Engineer: What surface does the binder cover on this target, the DUF4412 domain-containing protein from Enterobacteriaceae?

Analyst: It covers a patch of beta strands and their connecting loops, where methionine and aromatic side chains lie near exposed backbone groups. All structures and binding effects here are computed, and none are measured.

Engineer: Here is the target sequence: MRIDTLEEETGMKFSSAIMALAPVAGNAAKDHSIELKCEKIKVTVFDKKGAIFIDSIPSKDGPSKMDHVKVEQTEMMGFPVIKTRFVAYPEMGGTYGLYNLYTYDDGQPAVLTSEWLNADDQPMRPVKSYECSKPVEKMQTMPDIQSIGEMRGQ

And here is the starting design, a 67-residue minibinder: MVRILLFVDGVLVLSEEMSEKDALSYIKSQLKGATNVTFDEDNNIARFISKDGSERILIRLSEEDLQ

Backbone model:
């Protein structure tokens, strides 16, 4: 069982840097989001809500809400990055995906890594790296769905 | 300015000084499609298997390391 504190303070730093470019809102009922295309994976971060969604490109089954979002400022090979970690649970359990999204202060293209682990938190597949687009700000409606962790009360 | 070293299957194939911006871009291009990725943040090393299947090590040397 992973019991991580979901901390929003570093996510706000990521959001604040991006939000400086946010358009003046003329529409109610939209949420600020940051969208990245990581090859065949679309990552959507609703920074004010602390929620992350993953979908395929093109979309087939719609977005999935991720669990255990954790954001920290750190370094990758000595370069300042914002590292956003999140978990993808499969419906049947037994394994899970661990993702790390590395974003940069100046909005340069990001990197996403993925790893799959078993119930004993042992790696089952090699860590894979994806090149992501520059983050793009969007005002859009957040999907009204639960993550698997939320459905299970975790 | 920083120096980037690239090892491919244990052989040093690149040692180049470049700006920090160019170094970061180079590192990201090398990681595209990579697997078995690990970062040694204390030593500024990335180890991975490239999309072409070669085992690679990237090292970023600081200005102090270049003295």
């Amino acid at each position: 069982m992973r019991i991580d504190t979901l901390e929003e303070e570093t996510g706000m730093k990521f959001s604040s840097a991006i939000m400086a470019l946010a358009p003046v809102a003329g529409n109610a009922a939209k949420d600020h989001s940051i969208e990245l295309k990581c090859e065949k994976i679309k990552v959507t971060v609703f920074d004010k809500k602390g929620a992350i969604f993953i979908d395929s490109i093109p979309s087939k089954d719609g977005p999935s809400k991720m669990d255990h979002v954790k954001v920290e400022q750190t370094e990758m090979m000595g370069f300042p990055v914002i590292k956003t970690r999140f978990v993808a649970y499969p419906e049947m359990g037994g394994t899970y995906g661990l993702y790390n999204l590395y974003t940069y202060d100046d909005g340069q293209p990001a990197v996403l890594t993925s790893e799959w682990l078993n119930a004993d938190d042992q790696p089952m597949r090699p860590v894979k790296s994806y090149e992501c687009s520059k983050p793009v700000e969007k005002m859009q409606t957040m999907p009204d769905i639960q993550s698997i962790g939320e459905m299970r009360g975790q | 300015m920083v120096r980037i070293l690239l090892f491919v299957d244990g052989v040093l194939v690149l040692s180049e000084e470049m700006s920090e911006k160019d170094a970061l871009s180079y590192i990201k291009s090398q990681l595209k499609g990579a697997t078995n990725v690990t970062f040694d943040e204390d030593n500024n090393i990335a180890r991975f298997i490239s999309k072409d299947g070669s085992e690679r090590i990237l090292i970023r040397l600081s200005e102090e390391d270049l003295q």

How do they meet?

Analyst: The binder's first helix lies against target Met77, Phe79, Tyr104 and Val111. Binder residues 31 to 36 run alongside the target strand around Ser129, making backbone hydrogen bonds, while side chains from the binder's sheet gather around target Met77. This design is the running best to begin with.

Engineer: What does p.Leu31Ile + p.Gly33Pro do, in the first helix and third strand?

Analyst: It is predicted to impair binding. Binder Leu31 and Gly33 both hydrogen-bond through their backbones to target Ser129. Proline lacks an amide hydrogen and branched isoleucine suits helices less well, so either could disturb that pairing. The variant has no reliable pose to confirm this.

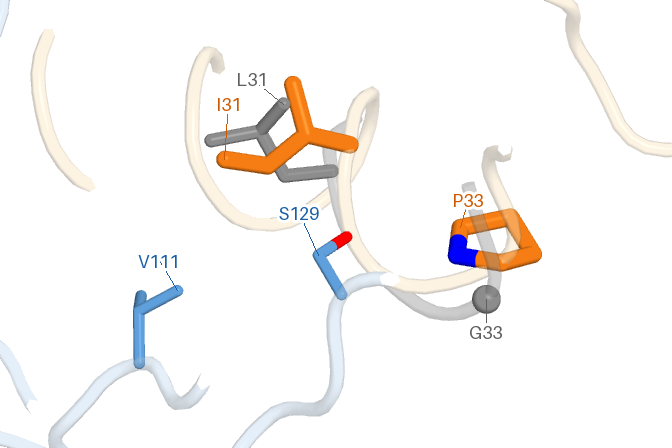
The edits p.Leu31Ile + p.Gly33Pro near target Val111 and Ser129, with old side chains in gray, new ones in orange and target residues in blue. In every panel, a dashed line is a polar contact in that particular model; the text counts only contacts that most of the models share.

Engineer: And p.Ala34Ile + p.Ala46Met, in the third and fifth strands?

Analyst: Computed binding goes down. In the running best, binder Ala34 pairs backbones with target Ser129, and Ala46 rests against target Met77. Larger side chains may crowd either site, but the new placement is uncertain and I cannot separate the edits.

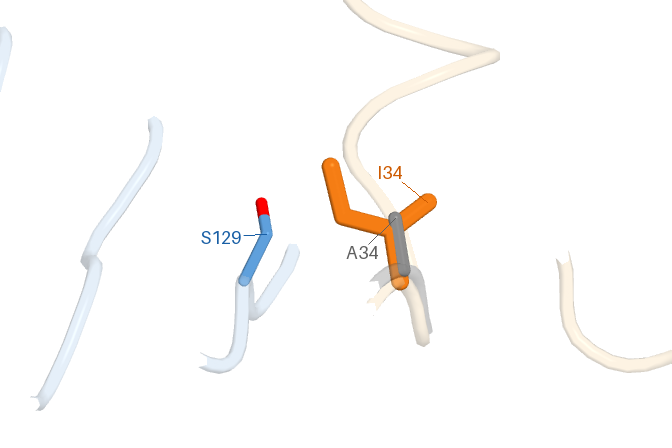
The edit p.Ala34Ile near target Ser129, with the variant laid onto the earlier design's pose.

Engineer: How about p.Lys32His, in the loop after the helix?

Analyst: That design underperforms in silico. Binder Lys32 forms a salt bridge with target Glu131. Histidine is shorter and mostly neutral, so it probably cannot keep that bridge, though its own contacts are unresolved.

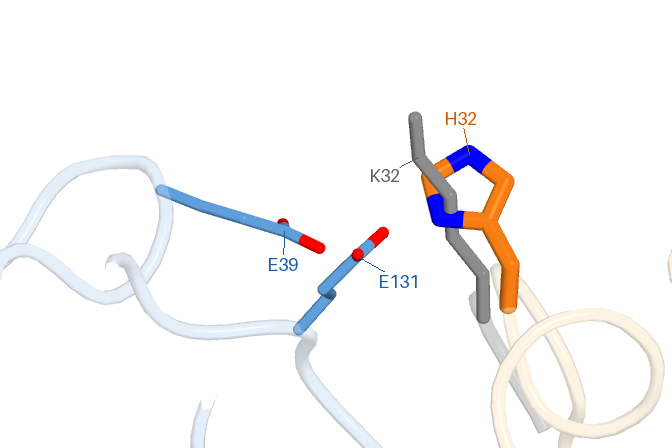
The edit p.Lys32His beside target Glu39 and Glu131.

Engineer: What happens with p.Gly33Asn + p.Asn44Glu?

Analyst: Predicted binding is weaker. Binder Gly33 pairs with target Ser129, while Asn44, in the fifth strand, touches target Met77 and hydrogen-bonds to the backbone of Gly78. Glutamate's side chain cannot donate such a bond, and asparagine adds bulk where glycine has none. Without a dependable pose, either remains a possible cause.

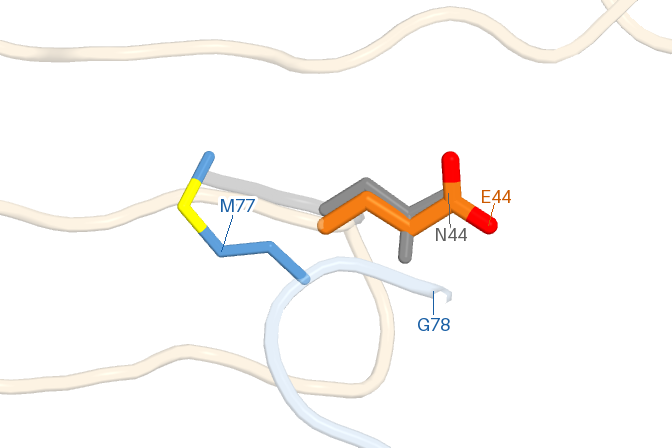
The edit p.Asn44Glu beside target Met77 and Gly78.

Engineer: What about p.Ile27Val + p.Arg60Lys?

Analyst: Computed binding is about the same, so neither edit is kept. Binder Ile27, on the helix, touches target Met77, and Arg60, on the sixth strand, lies along target Met77, Gly78 and Phe79. Valine stays hydrophobic and lysine stays long and positive, which may explain the tolerance, although the variant's position is unclear.

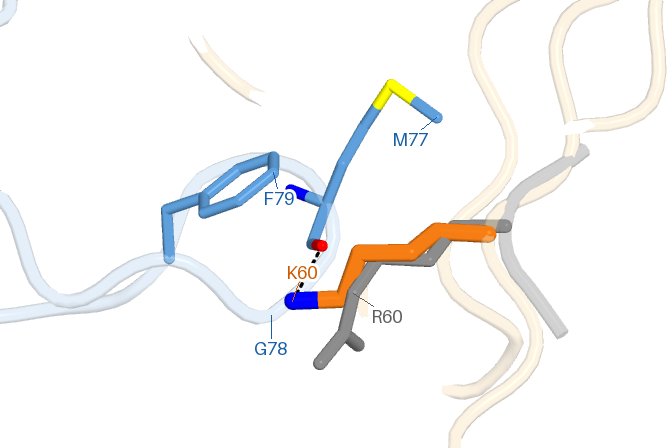
The edit p.Arg60Lys beside target Met77, Gly78 and Phe79.

Engineer: How does p.Glu41Asn + p.Leu58Ile fare?

Analyst: It makes no real difference in silico, and the starting design remains the running best. Binder Glu41, in a loop, only grazes target Thr74 and Glu75, and Leu58, in the sixth strand, just brushes Met77. There may be little to lose at either site, but the new contacts cannot be established.

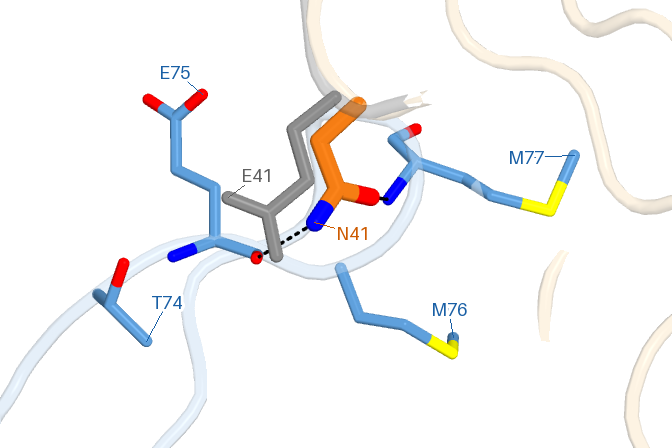
The edit p.Glu41Asn near target Thr74, Glu75, Met76 and Met77.

Engineer: And p.Lys32Met + p.Glu41Arg?

Analyst: This pair is predicted to impair binding. Uncharged methionine cannot replace the salt bridge from binder Lys32 to target Glu131, which fits the histidine result. Arginine at 41 might seem suited to nearby target Glu75, but no trustworthy pose emerges and its separate effect is unknown.

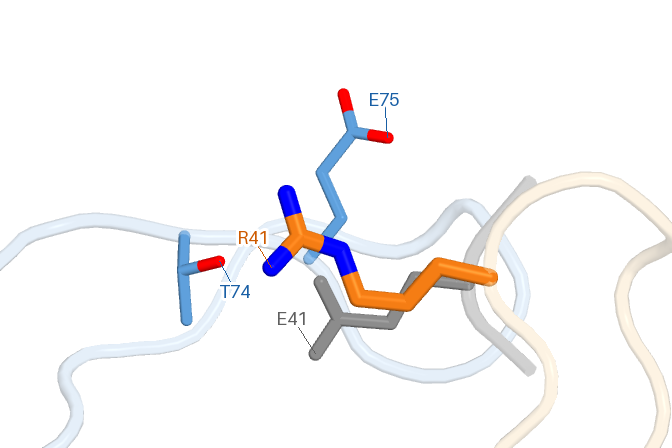
The edit p.Glu41Arg near target Thr74 and Glu75.

Engineer: What does p.Lys28Ala do, on the helix?

Analyst: Predicted binding is far stronger, and this becomes the running best. Binder Lys28 lies against target Tyr104 and Val111 and hydrogen-bonds to the backbone of Pro109, whereas alanine only skims Pro109, Val111 and Glu131. The gains appear earlier in the helix: binder Glu20 and Ala23 now meet target Phe79, and Lys21 meets Gln108. I infer that the long lysine keeps the helix from settling, despite making contacts of its own.

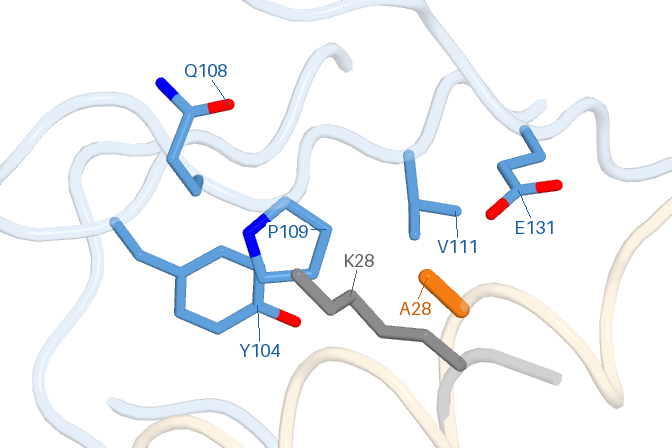
The edit p.Lys28Ala among target Tyr104, Gln108, Pro109, Val111 and Glu131.

Engineer: With Ala28 in place, what about p.Asn44Phe?

Analyst: Computed binding drops sharply. Binder Asn44 touches target Met77 and hydrogen-bonds to the Gly78 backbone. Phenylalanine could suit a methionine neighbor, but it is bulky and, like glutamate, has no side-chain donor. The site seems to need a compact polar group, though the variant cannot be placed reliably.

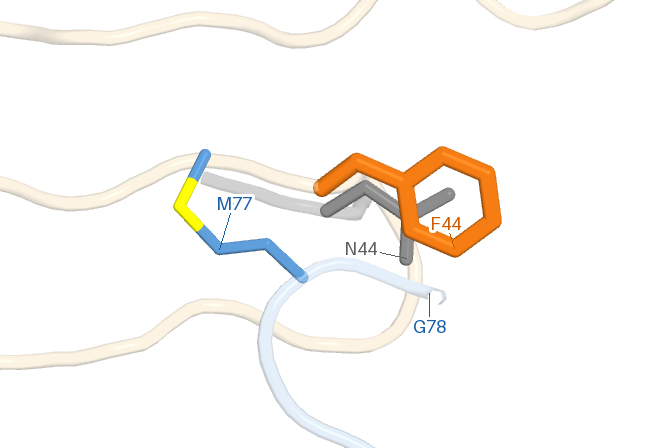
The edit p.Asn44Phe beside target Met77 and Gly78.

Engineer: How about p.Leu24Trp + p.Ile27Trp, both on the helix?

Analyst: The design outperforms the running best in silico and replaces it. Binder Leu24 touches target Phe79 and Tyr104. Trp24 keeps those, extends to Val81, Tyr102 and Gln108, and hydrogen-bonds to the Pro109 backbone. Position 27 shifts from target Met77 and Phe79 to Met76, Met77 and Val111.

Around them, binder Glu20 gains target Tyr104, Phe39 trades Tyr102 for Met77 and Thr113, and Arg60 loses Met77. The broad rings probably fill this hydrophobic surface more completely, but neither tryptophan can be credited alone.

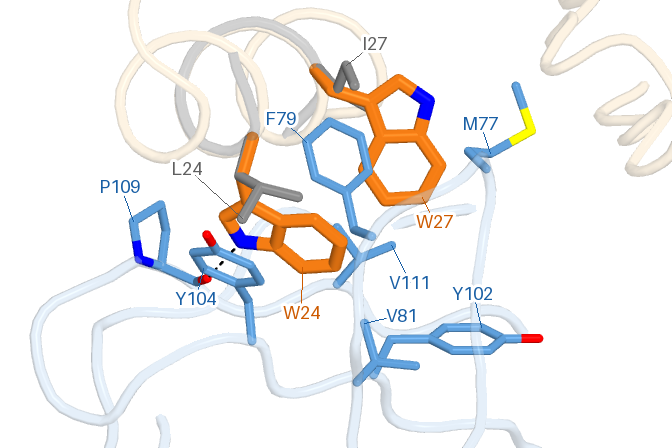
The edits p.Leu24Trp + p.Ile27Trp among target Met77, Phe79, Val81, Tyr102, Tyr104, Pro109 and Val111.

Engineer: On that background, what does p.Arg60Ile do?

Analyst: It is predicted to impair binding severely. Binder Arg60 now hydrogen-bonds to the backbone of target Gly78 while lying against Gly78 and Phe79. Isoleucine is short and has no side-chain donor, so it probably loses both reach and bonding. Where the variant sits is uncertain.

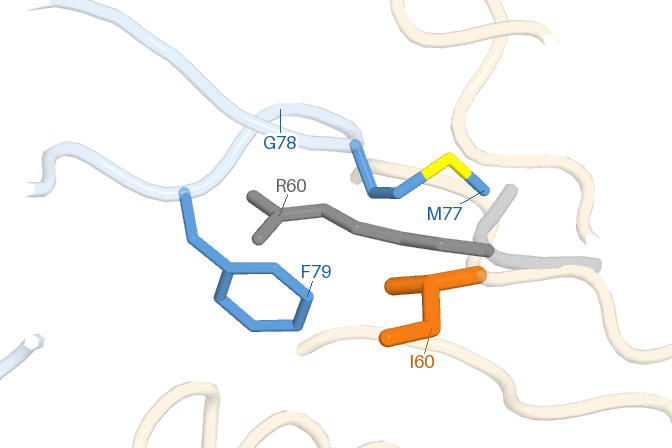
The edit p.Arg60Ile near target Met77, Gly78 and Phe79, with the variant laid onto the earlier design's pose.

Engineer: And p.Arg60Tyr?

Analyst: Predicted binding is much weaker, again without a settled pose. Tyrosine can donate a hydrogen bond, but its rigid, neutral ring may not reach target Gly78 as arginine does. Since lysine is tolerated in the earlier paired design, I infer a preference for a long, flexible, positive side chain.

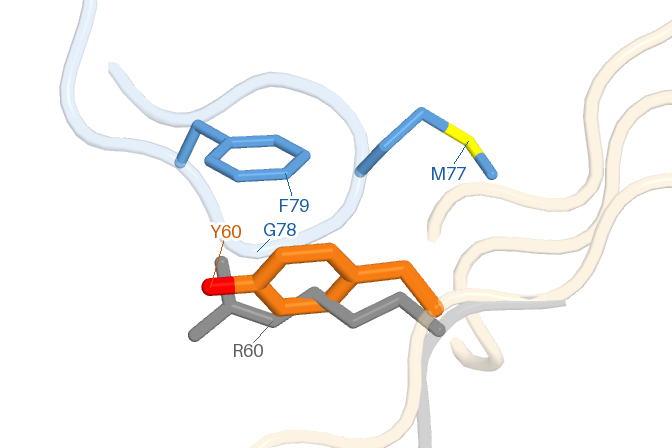
The edit p.Arg60Tyr near target Met77, Gly78 and Phe79, with the variant laid onto the earlier design's pose.

Engineer: What does p.Glu41Asn do by itself?

Analyst: It is predicted to improve binding and joins the running best. By this stage, binder Glu41 touches target Met76 and hydrogen-bonds to the Met77 backbone. Asparagine keeps the bond and gives up Met76, while binder Trp24 gains contact with target Pro109. A neutral amide may sit more comfortably near target Glu75, although the contacts do not fully explain the gain. The earlier pairing with p.Leu58Ile shows no benefit, so context appears to matter.

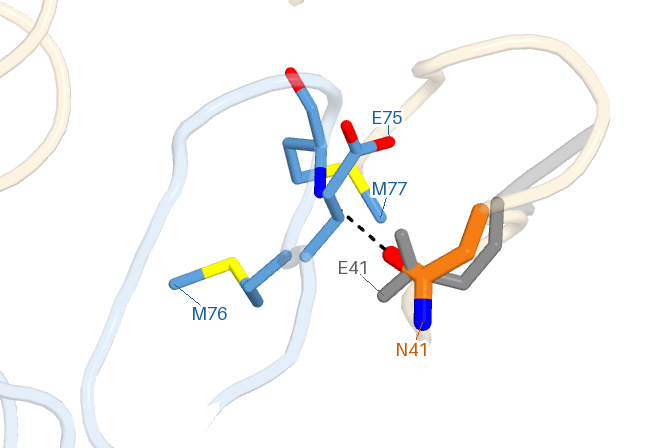
The edit p.Glu41Asn beside target Glu75, Met76 and Met77.

Engineer: How does p.Glu20Asp + p.Leu58Ile compare?

Analyst: Computed binding is essentially unchanged, and the running best stays. Binder Glu20 rests on target Phe79 and Tyr104 and hydrogen-bonds to the tyrosine, while the shorter aspartate hardly reaches either. Leu58 has no consistent target contact, and isoleucine only grazes Met77. Binder Trp24 also loses target Val111, Phe39 loses Met77, and Arg60 loses its bond to Gly78. The contacts do not explain why these losses cost so little.

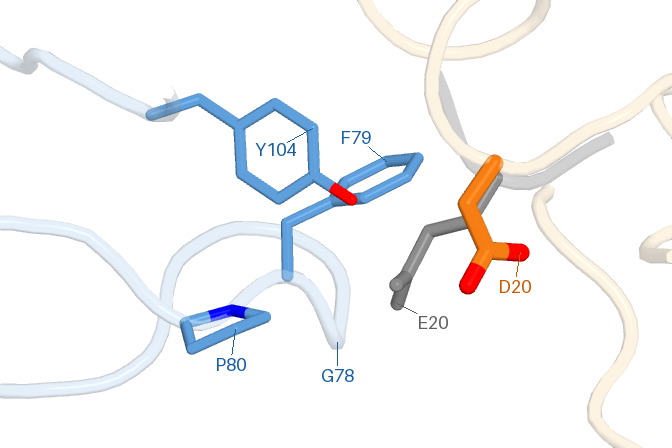
The edit p.Glu20Asp near target Gly78, Phe79, Pro80 and Tyr104.

Engineer: What about p.Leu31Gln + p.Ala34His?

Analyst: It underperforms in silico by a wide margin. Both binder positions keep their backbone bonds to target Ser129. Gln31 retains leucine's contacts with Val111 and Ser129, adding Tyr130 and another hydrogen bond to Ser129, and binder Val37 also reaches Ser129. However, binder Trp24 loses target Pro109, Lys32 loses its packing with Glu131, and Phe39 loses Met77. A polar group against Val111 or extra bulk at 34 may shift the binder, at a cost the added bond does not repay.

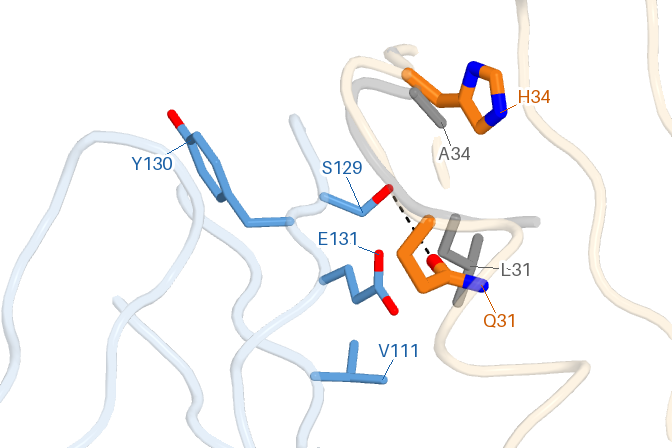
The edits p.Leu31Gln + p.Ala34His near target Val111, Ser129, Tyr130 and Glu131.

Engineer: And p.Ala28Ser?

Analyst: Computed binding goes down. Binder Ala28 now nestles against target Pro109. Serine hydrogen-bonds to target Glu131 instead, as does the backbone of binder Ser29, while Trp24 loses target Val111 and Phe39 loses Met77. The hydroxyl may draw the helix away from its hydrophobic seat. Taken with lysine, this suggests that position 28 should be both small and nonpolar.

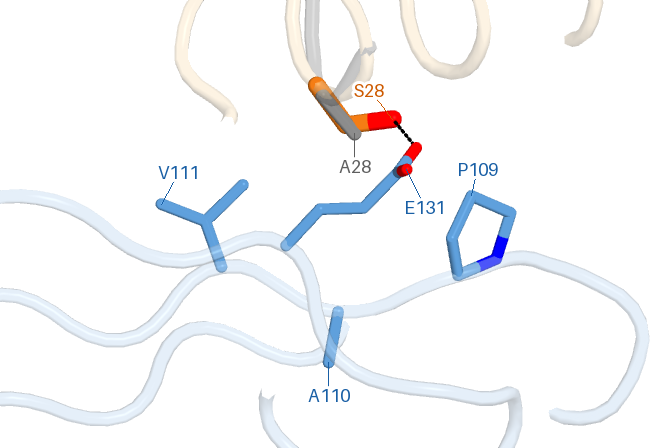
The edit p.Ala28Ser near target Pro109, Ala110, Val111 and Glu131.

Engineer: Which design comes out best overall?

Analyst: The one carrying p.Leu24Trp + p.Ile27Trp + p.Lys28Ala + p.Glu41Asn. Its predicted binding is far stronger than the starting design's, and its interface is modelled with confidence.

Its sequence is: MVRILLFVDGVLVLSEEMSEKDAWSYWASQLKGATNVTFDNDNNIARFISKDGSERILIRLSEEDLQ

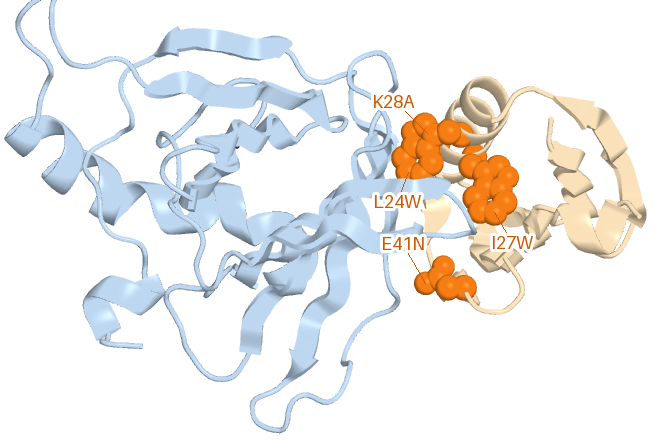
The whole final complex, with the target in pale blue, the binder in pale orange and side chains that differ from the start as orange spheres.

Engineer: So what does this target want from a binder?

Analyst: The predictions favor a helix with large aromatics at binder positions 24 and 27, together covering the target's Met76, Met77, Phe79, Tyr102 and Tyr104, and a small nonpolar residue at 28 against Pro109. They favor keeping binder Leu31, Gly33 and Ala34 where the backbone pairs with target Ser129, and a positive Lys32 near Glu131. Around target Met77 and Gly78, the best design holds binder Phe39 and bonds to the exposed backbone through Asn41, Asn44 and Arg60.

They disfavor lysine or serine at 28, histidine at 32, phenylalanine at 44, and isoleucine or tyrosine at 60. Paired edits also caution against proline or added bulk at 33 and 34, and against extra hydrogen bonds that come at the expense of hydrophobic contact.